# Mutating a nanobody against the flagellar assembly factor FliW

A phenylalanine in a loop of *Fictibacillus* FliW lies between two binding loops of the starting nanobody, CDR2 and CDR3, and side chains from both rest against it. All structures and binding effects here are model predictions, and experiments might show otherwise.

Target sequence, possibly a single domain: MKLKTKFHGEIEMEQSNIITFEHGIPGFEEEREFIILPFEDTPFSILQSVKTAELAFVTTDPFMYFKDYDFTLPDSVVEGLEIKEQQDVFVQVIVTLRDELSKSTANLQAPVVINKVNNQGKQVVLNDRNYTPRHELFAEAAAERGV

Starting nanobody: QVQLVESGGGLVQAGGSLRLSCAASGRTSSTNAYGWFRQAQGKEREFVATIYVDIGHTYYTNSVKGRFTISRDDATNTVYLQMNSLKPEDTAIYYCAATTAIGISLVINPLDYDYWGQGTQVTVSS

Predicted structure:
Amino acid sequence: MKLKTKFHGEIEMEQSNIITFEHGIPGFEEEREFIILPFEDTPFSILQSVKTAELAFVTTDPFMYFKDYDFTLPDSVVEGLEIKEQQDVFVQVIVTLRDELSKSTANLQAPVVINKVNNQGKQVVLNDRNYTPRHELFAEAAAERGV
Amino acid sequence: QVQLVESGGGLVQAGGSLRLSCAASGRTSSTNAYGWFRQAQGKEREFVATIYVDIGHTYYTNSVKGRFTISRDDATNTVYLQMNSLKPEDTAIYYCAATTAIGISLVINPLDYDYWGQGTQVTVSS
């Protein structure tokens, strides 16, 4: 099938690539079908709405940027996504990418969790006080300037 | 590079209505979203509503859902906040804000916004 996208023009996709968010994404509850596309020449990905071409979230693998990032999924999420094994889980976080890259942030409080087996996804809001919607994405580069 | 000027605040009785305006000027072509925030005396600035420019999507804090409507006139580059069924707890300075973030994210934190107006006072009497 053909899909209009925000950053990749019109593309061909398989219906099996569609990730279904049963209740949408918080703040965007009417958007229930997405695909993940590479953001070419960057370490980021795009979570692209199937219905709305202009709706695309910038995402990244949080474990590449935040080595201590770790969380336990609530039992209700595990049951709702039908997760049977940890290896079936794919994790992304939404990035607010700013013109000044040092101000760019990742939402570690609310990872996007996807079951790779059935392509069901959910943005899960964590209760861990260490994680906020706004963690600096490039803090390691800033930290190299010394303490 | 973006200037925001709020207007339309004032004194109103509980249950009444006001319409706030935010005139945006300057380099507005890179603006991804506009937001309204408010700050009551002695409290932190809090999120009220956001409108995303390209998709027209809106998002509201729970306490104003169904009473407040954010909208935008593209021709005049003016953002509005229609406030109906006003309550004394809506009393605050209301600020318009704009962000140039790339892509879509839920921009409800004041730190997500690059540009701010000077604010307009809304006072709701009982």

Numbering runs sequentially along each chain and follows no antibody scheme. The phenylalanine is the target's Phe28. Around it, CDR2 also reaches the target's Lys6, Gly27, Glu54 and Leu55, while CDR3 extends from Phe28 to Leu97, Arg98 and Arg134. Every mutation is in the nanobody, and each candidate is compared with the parent sequence, the best design up to that point.

## Candidate 1

Asparagine goes in place of Ile55, which rests on the target's Glu54 and Leu55, and histidine in place of Asp114, which forms a salt bridge with the target's Arg98. Predicted affinity is much lower, and the parent sequence stays. No reliable pose emerges. The loss of either a hydrophobic contact or a charge pair could be responsible.

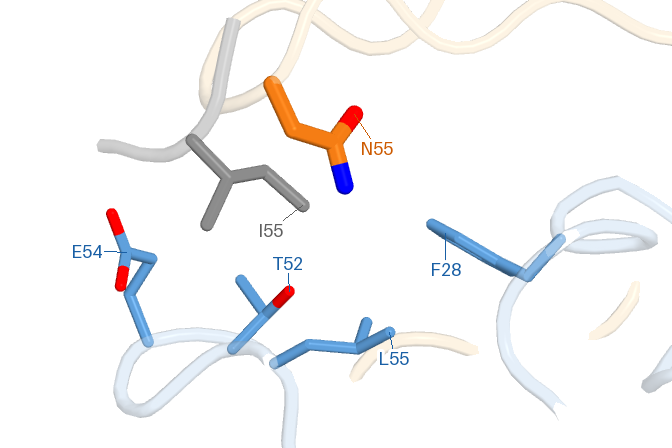
Asparagine (orange) in place of Ile55 (gray), with the target's Phe28, Glu54 and Leu55 in blue. Each close-up shows one of several predicted models, with close polar atoms joined by dashes; the description keeps to bonds found in a majority of the models.

## Candidate 2

This candidate has leucine in place of Tyr52, which lies against the target's Phe28, and methionine in place of Ile102, which contacts the target's Leu97 through both side chain and backbone. The pair is expected to hurt and is dropped. With the binding geometry uncertain, neither mutation can be singled out.

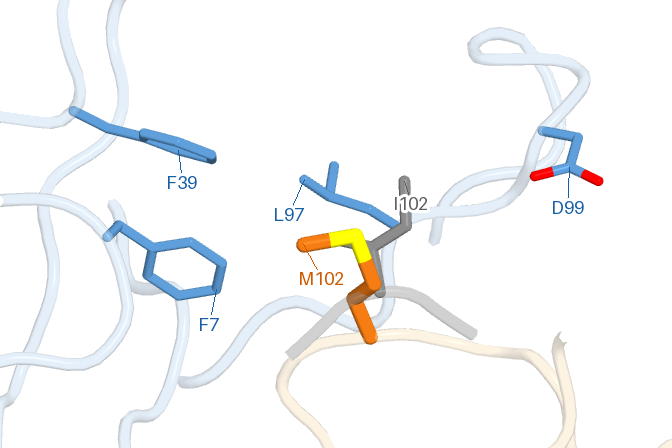
Methionine in place of Ile102, near the target's Phe7, Phe39 and Leu97.

## Candidate 3

Valine in place of Ile104 shortens a side chain that meets the target's Phe28, Leu55, Ala56 and Phe57. Lysine in place of Leu111 alters a neighbor of the target's Arg134. Together they are predicted to be harmful and are not kept. The pose is unresolved, but thinner hydrophobic packing and repulsion between lysine and arginine are both plausible causes.

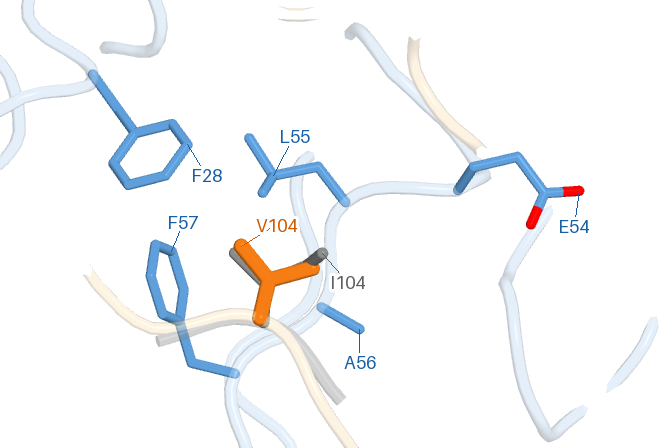
Valine in place of Ile104, with the target's Phe28, Leu55, Ala56 and Phe57.

## Candidate 4

The only mutation is asparagine in place of Ile102, the partner of the target's Leu97. It is expected to hurt badly, so isoleucine remains. No dependable pose is found. Asparagine can still make a backbone hydrogen bond, which suggests that the polar side chain is the problem beside a leucine.

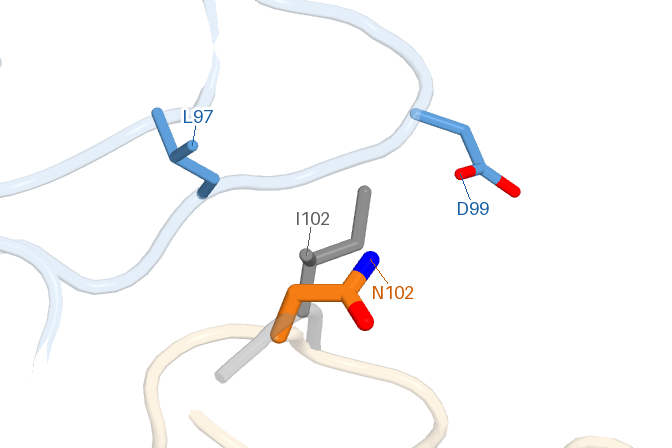
Asparagine in place of Ile102, beside the target's Leu97 and Asp99.

## Candidate 5

Phenylalanine goes in place of Ile104, which sits in the target's hydrophobic patch around Phe28 and hydrogen-bonds to the Ala56 backbone. Glycine goes in place of Ser105, which hydrogen-bonds to the target's Thr96. Predicted affinity is higher, and this becomes the parent sequence.

Phe104 now lies on the target's Thr96, while Gly105 grazes Phe28, Phe57 and Ile94. The nanobody's Gly103 gains a backbone hydrogen bond to the target's Val58, although its Asp112 loses a salt bridge with Arg134. Glycine's flexibility may let the loop settle along the target's strand, but the two mutations share the credit.

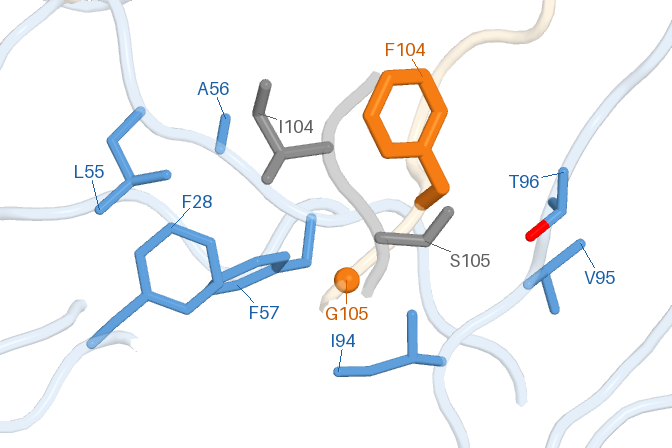
Phenylalanine in place of Ile104 and glycine in place of Ser105, with the target's Phe28, Phe57, Ile94 and Thr96.

## Candidate 6

Arginine is introduced in place of Tyr52, which leans on the target's Phe28. The mutation is predicted to be helpful and is carried forward. Arg52 keeps that contact, despite lying near the like charge of the target's Lys6. The nanobody's Leu106 also picks up contact with Phe28, and its Asp112 regains the bridge to Arg134. Arginine can interact favorably with an aromatic ring, which may outweigh the repulsion.

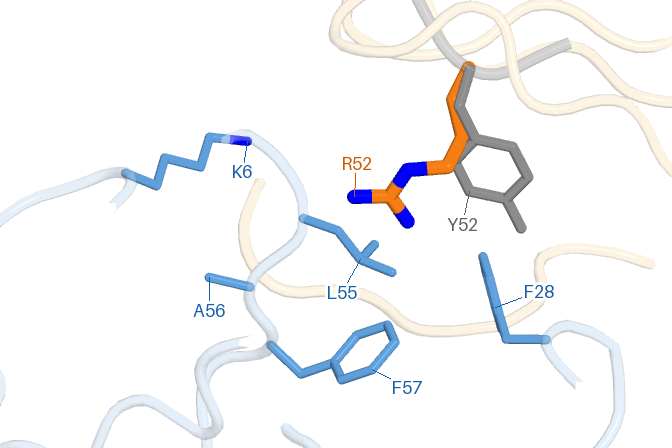
Arginine in place of Tyr52, with the target's Lys6 and Phe28.

## Candidate 7

Arginine in place of Asp112 reverses the charge facing the target's Arg134. Predicted affinity is far lower, and the mutation is discarded. The nanobody adopts a different pose, with Arg112 bridging to the target's Asp70 and hydrogen-bonding to Thr72. Repulsion from Arg134 probably disfavors the earlier arrangement.

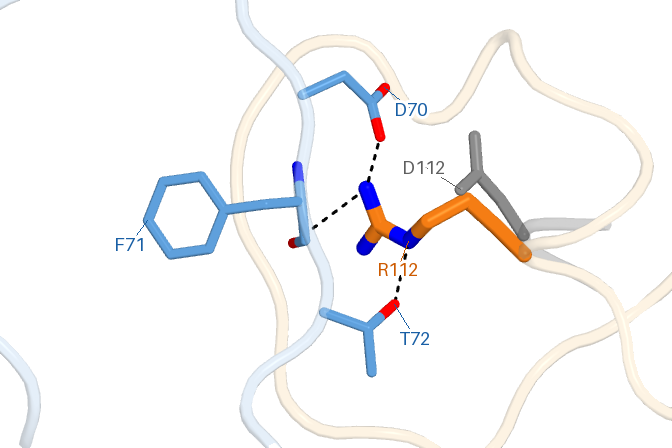
Arginine in place of Asp112, with the target's Asp70 and Thr72 and the parent sequence overlaid on the candidate's pose.

## Candidate 8

Here phenylalanine stands in place of Arg52, between the target's Phe28 and Lys6. It is predicted to be very harmful, so arginine stays. Phe52 still contacts Phe28, but the nanobody's Ile55 loses touch with the target's Leu55. Packing on Phe28 appears insufficient by itself. The position may prefer a polar tip, which arginine and tyrosine both have.

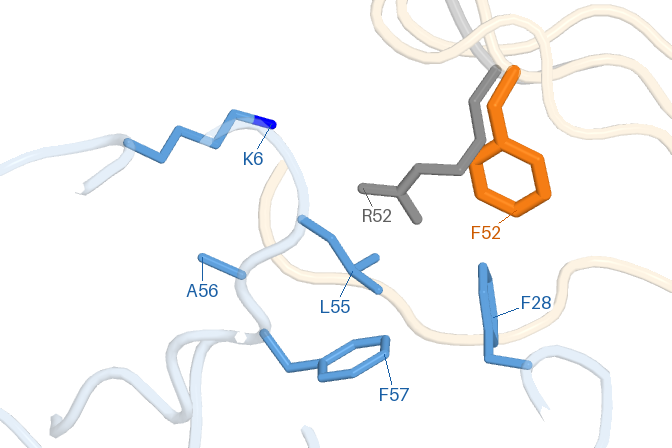
Phenylalanine in place of Arg52, with the target's Lys6, Phe28 and Leu55.

## Candidate 9

Proline goes in place of Ala101, which brushes the target's Thr96, Leu97 and Arg98, and tyrosine in place of Phe104, which rests on Thr96. The combination is expected to hurt greatly and is set aside. In a different pose, Pro101 has no stable partner, and Tyr104 sits among the target's Met13, Asn17, Ile35 and Leu37. Either a stiffer backbone or the added hydroxyl could upset the loop's earlier fit.

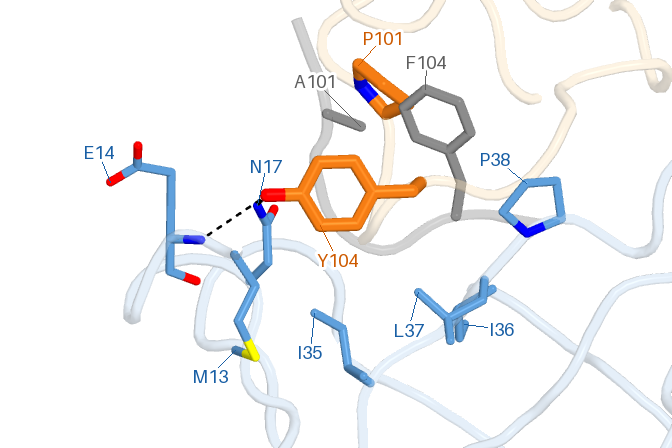
Tyrosine in place of Phe104 and proline in place of Ala101, with the target's Met13, Asn17, Ile35 and Leu37 and the parent sequence overlaid on the candidate's pose.

## Candidate 10

Phenylalanine in place of Ala101 adds bulk where the nanobody only skims the target's Thr96 to Arg98. Predicted affinity is much lower, and alanine is retained. The complex has no well-defined pose. Alanine's light contact may reflect a tight space with no room for a ring.

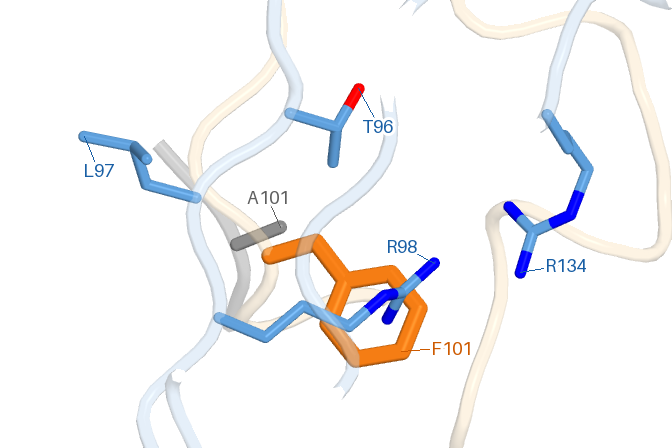
Phenylalanine in place of Ala101, overlaid on the parent sequence's pose beside the target's Thr96, Leu97 and Arg98.

## Candidate 11

Isoleucine returns in place of Phe104, the partner of the target's Thr96, and serine goes in place of Asn109, which has no persistent contact in the parent sequence. The pair is predicted to be very harmful and is rejected. Ser109 touches and hydrogen-bonds to the target's Arg134, but Ile104 only grazes Phe57 and Thr96. With glycine at 105, isoleucine does not recover its starting contacts, which may explain the loss.

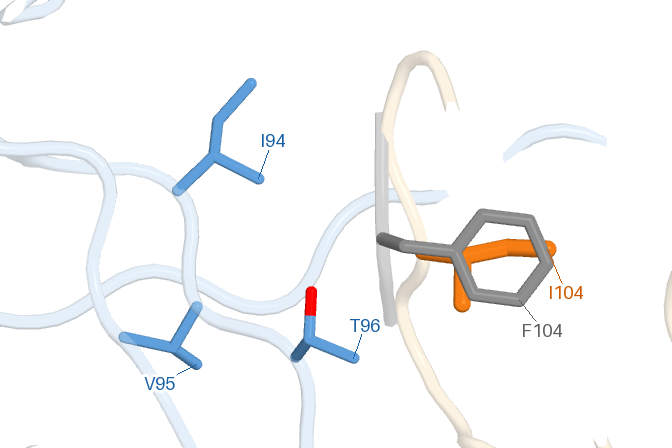
Isoleucine in place of Phe104, with the target's Ile94, Val95 and Thr96.

## Candidate 12

Tyrosine in place of Asp112 removes the charge paired with the target's Arg134. This is expected to hurt considerably, and aspartate stays. The pose shifts, and Tyr112 lies on the target's Pro133 and hydrogen-bonds to its backbone. These neutral contacts seem a poor exchange for an acid near arginine.

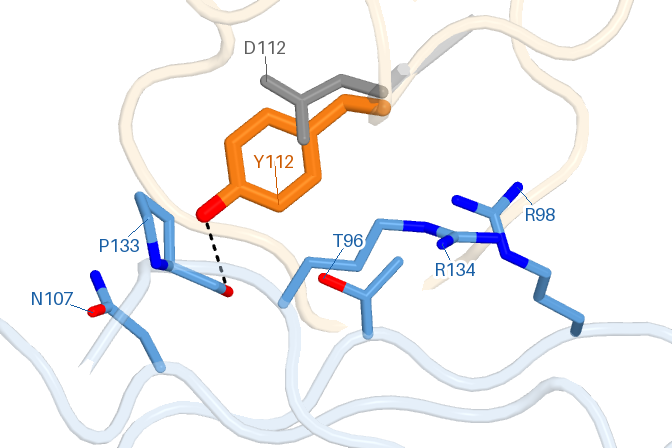
Tyrosine in place of Asp112, with the target's Pro133 and Arg134.

## Candidate 13

Leucine in place of Phe104 is the sole change, at the contact with the target's Thr96. Predicted affinity is far lower, leaving the parent sequence unchanged. Leu104 makes only glancing contact with the target's Phe57 and Thr96, and the nanobody's Arg52 comes away from Phe28. Isoleucine behaves similarly at 104, so this version of the loop probably needs the broad phenyl ring.

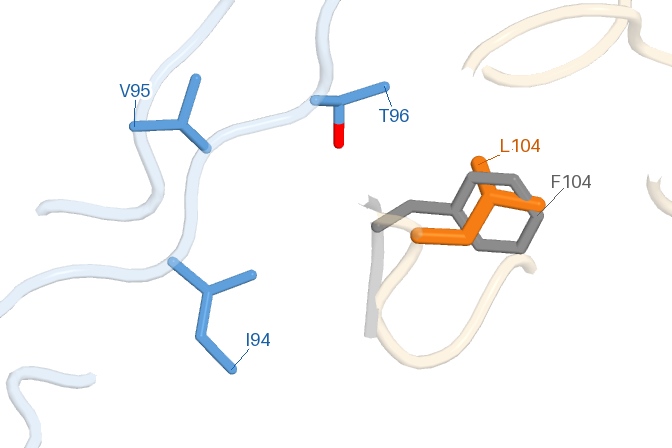
Leucine in place of Phe104, with the target's Ile94, Val95 and Thr96.

## Candidate 14

Proline is placed in place of Asp112, the salt-bridge partner of the target's Arg134. The mutation is predicted to be highly harmful and is not adopted. No trustworthy pose results. Proline removes the charge and restricts the backbone, and either may matter.

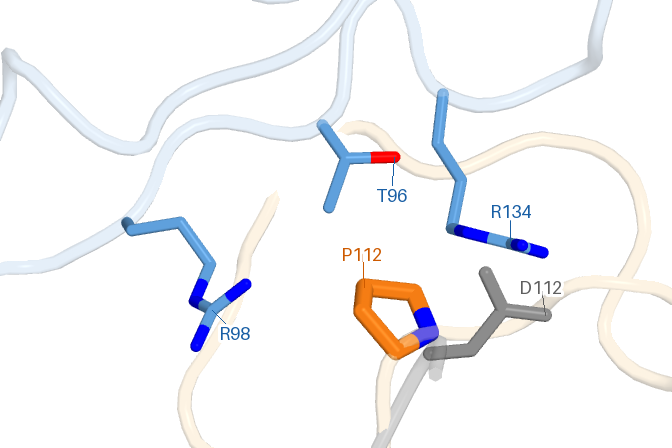
Proline in place of Asp112, with the target's Arg98 and Arg134.

## Candidate 15

Tryptophan goes in place of both Leu111 and Asp112. Both meet the target's Arg134, and the Leu111 backbone now hydrogen-bonds to Arg98. The pair is expected to hurt severely and is dropped. The pose is uncertain. Two large rings may crowd this region, although losing the aspartate could be enough.

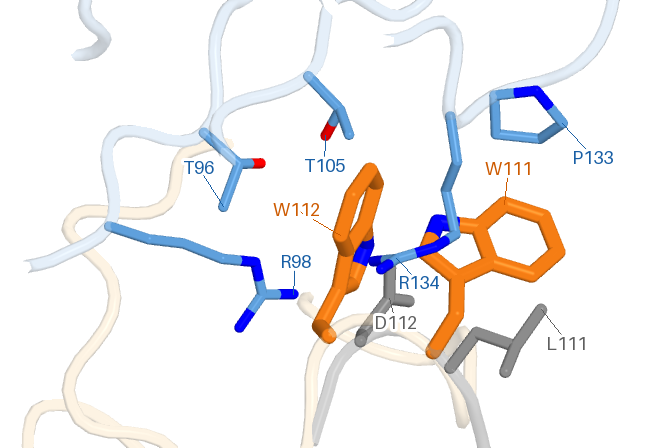
Tryptophans in place of Leu111 and Asp112, overlaid on the parent sequence's pose near the target's Arg98 and Arg134.

## Candidate 16

Histidine goes in place of Arg27, a CDR1 residue without a stable target contact, and alanine in place of Gly103, whose backbone pairs with the target's Val58. Predicted affinity is much lower, and neither is kept.

His27 also lacks a stable contact. The pose shifts, with Ala103 resting on the target's Val58 and its backbone pairing with Leu97 instead. The nanobody's Arg52, Ile102 and Phe104 lose their packing on Phe28, Leu97 and Thr96, respectively. The added methyl group is the likelier cause, though it is not tested alone.

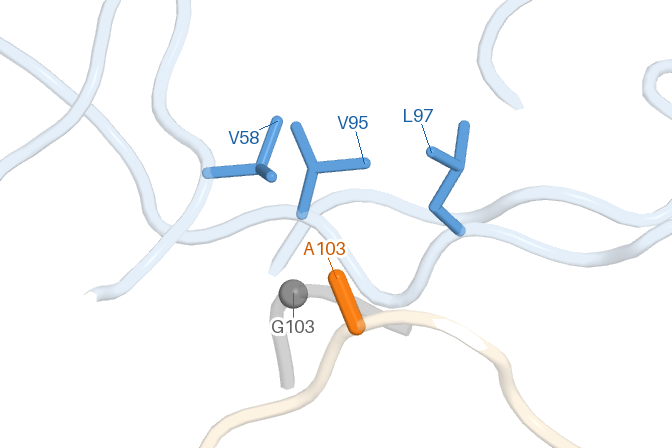
Alanine in place of Gly103, with the target's Val58, Val95 and Leu97.

## Candidate 17

Lysine goes in place of Gly103, which pairs with the target's Val58, and valine in place of Gly105, which skims the target's Phe28, Phe57 and Ile94. The two are predicted to be strongly harmful, so both glycines remain. No clear pose is obtained. Side chains here may keep the loop from lying close to the target.

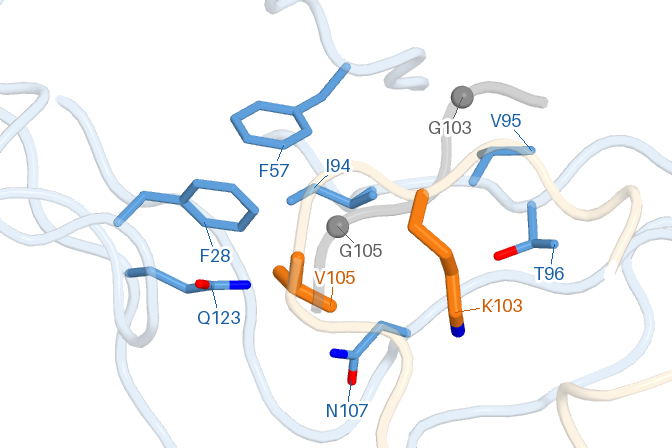
Lysine in place of Gly103 and valine in place of Gly105, overlaid on the parent sequence's pose near the target's Phe28, Phe57 and Ile94.

## Candidate 18

Methionine goes in place of Ile102, which contacts the target's Leu97, and serine in place of Asn109, which has no lasting partner. The pair is expected to help and becomes the parent sequence.

Met102 keeps both the packing and the backbone bond with Leu97 and also reaches the target's Phe7, plausibly because it is longer. Ser109 hydrogen-bonds to the target's Arg134, and the nanobody's Thr100 gains a hydrogen bond to Asp99. Neither mutation is isolated. Their earlier poor showings, in candidates 2 and 11, may reflect the accompanying mutations or the different parent sequences.

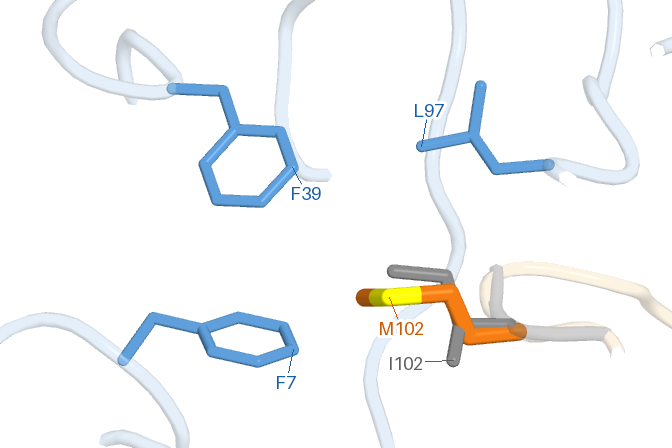
Methionine in place of Ile102, with the target's Phe7, Phe39 and Leu97.

## The best design

Candidate 18 is the best overall. It carries Arg52, Met102, Phe104, Gly105 and Ser109, its interface is modelled with confidence, and its predicted affinity is far higher than that of the starting nanobody.

Final nanobody: QVQLVESGGGLVQAGGSLRLSCAASGRTSSTNAYGWFRQAQGKEREFVATIRVDIGHTYYTNSVKGRFTISRDDATNTVYLQMNSLKPEDTAIYYCAATTAMGFGLVISPLDYDYWGQGTQVTVSS

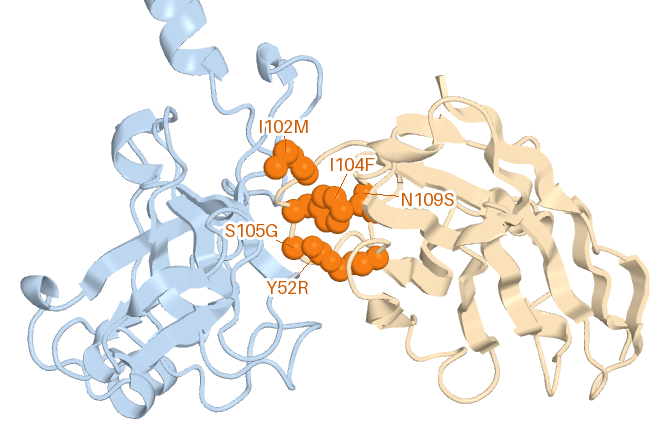
The final complex, with the target in pale blue, the nanobody in pale orange and side chains that differ from the start as orange spheres.

## What the predictions favor against FliW

Around the target's Gly27 and Phe28, the predictions favor cover from the nanobody's Arg52, His57, Tyr59 and Leu106. Arginine at 52 outperforms both tyrosine and phenylalanine. Nearby, the nanobody's Ile55 lies on the target's Leu55, and its Asp54 pairs with Lys6.

In CDR3, they favor a small residue at 101, a hydrophobic side chain at 102 against the target's Leu97, and phenylalanine at 104 on Thr96. Glycines flank that ring, with Gly103 bonding to the backbone of the target's Val58. The evidence for these glycines comes only from paired mutations.

Facing the target's Arg134 and Arg98, they favor aspartates at 112 and 114, with Leu111 and Ser109 alongside. Support is strongest at 112, where every replacement tried is predicted to be very harmful, even though candidate 5 improves while that salt bridge lapses.

The changes to avoid are loss of the acid at 112, bulk at 101, a polar side chain at 102, side chains added to the two glycines, and an aliphatic residue at 104 once glycine occupies 105.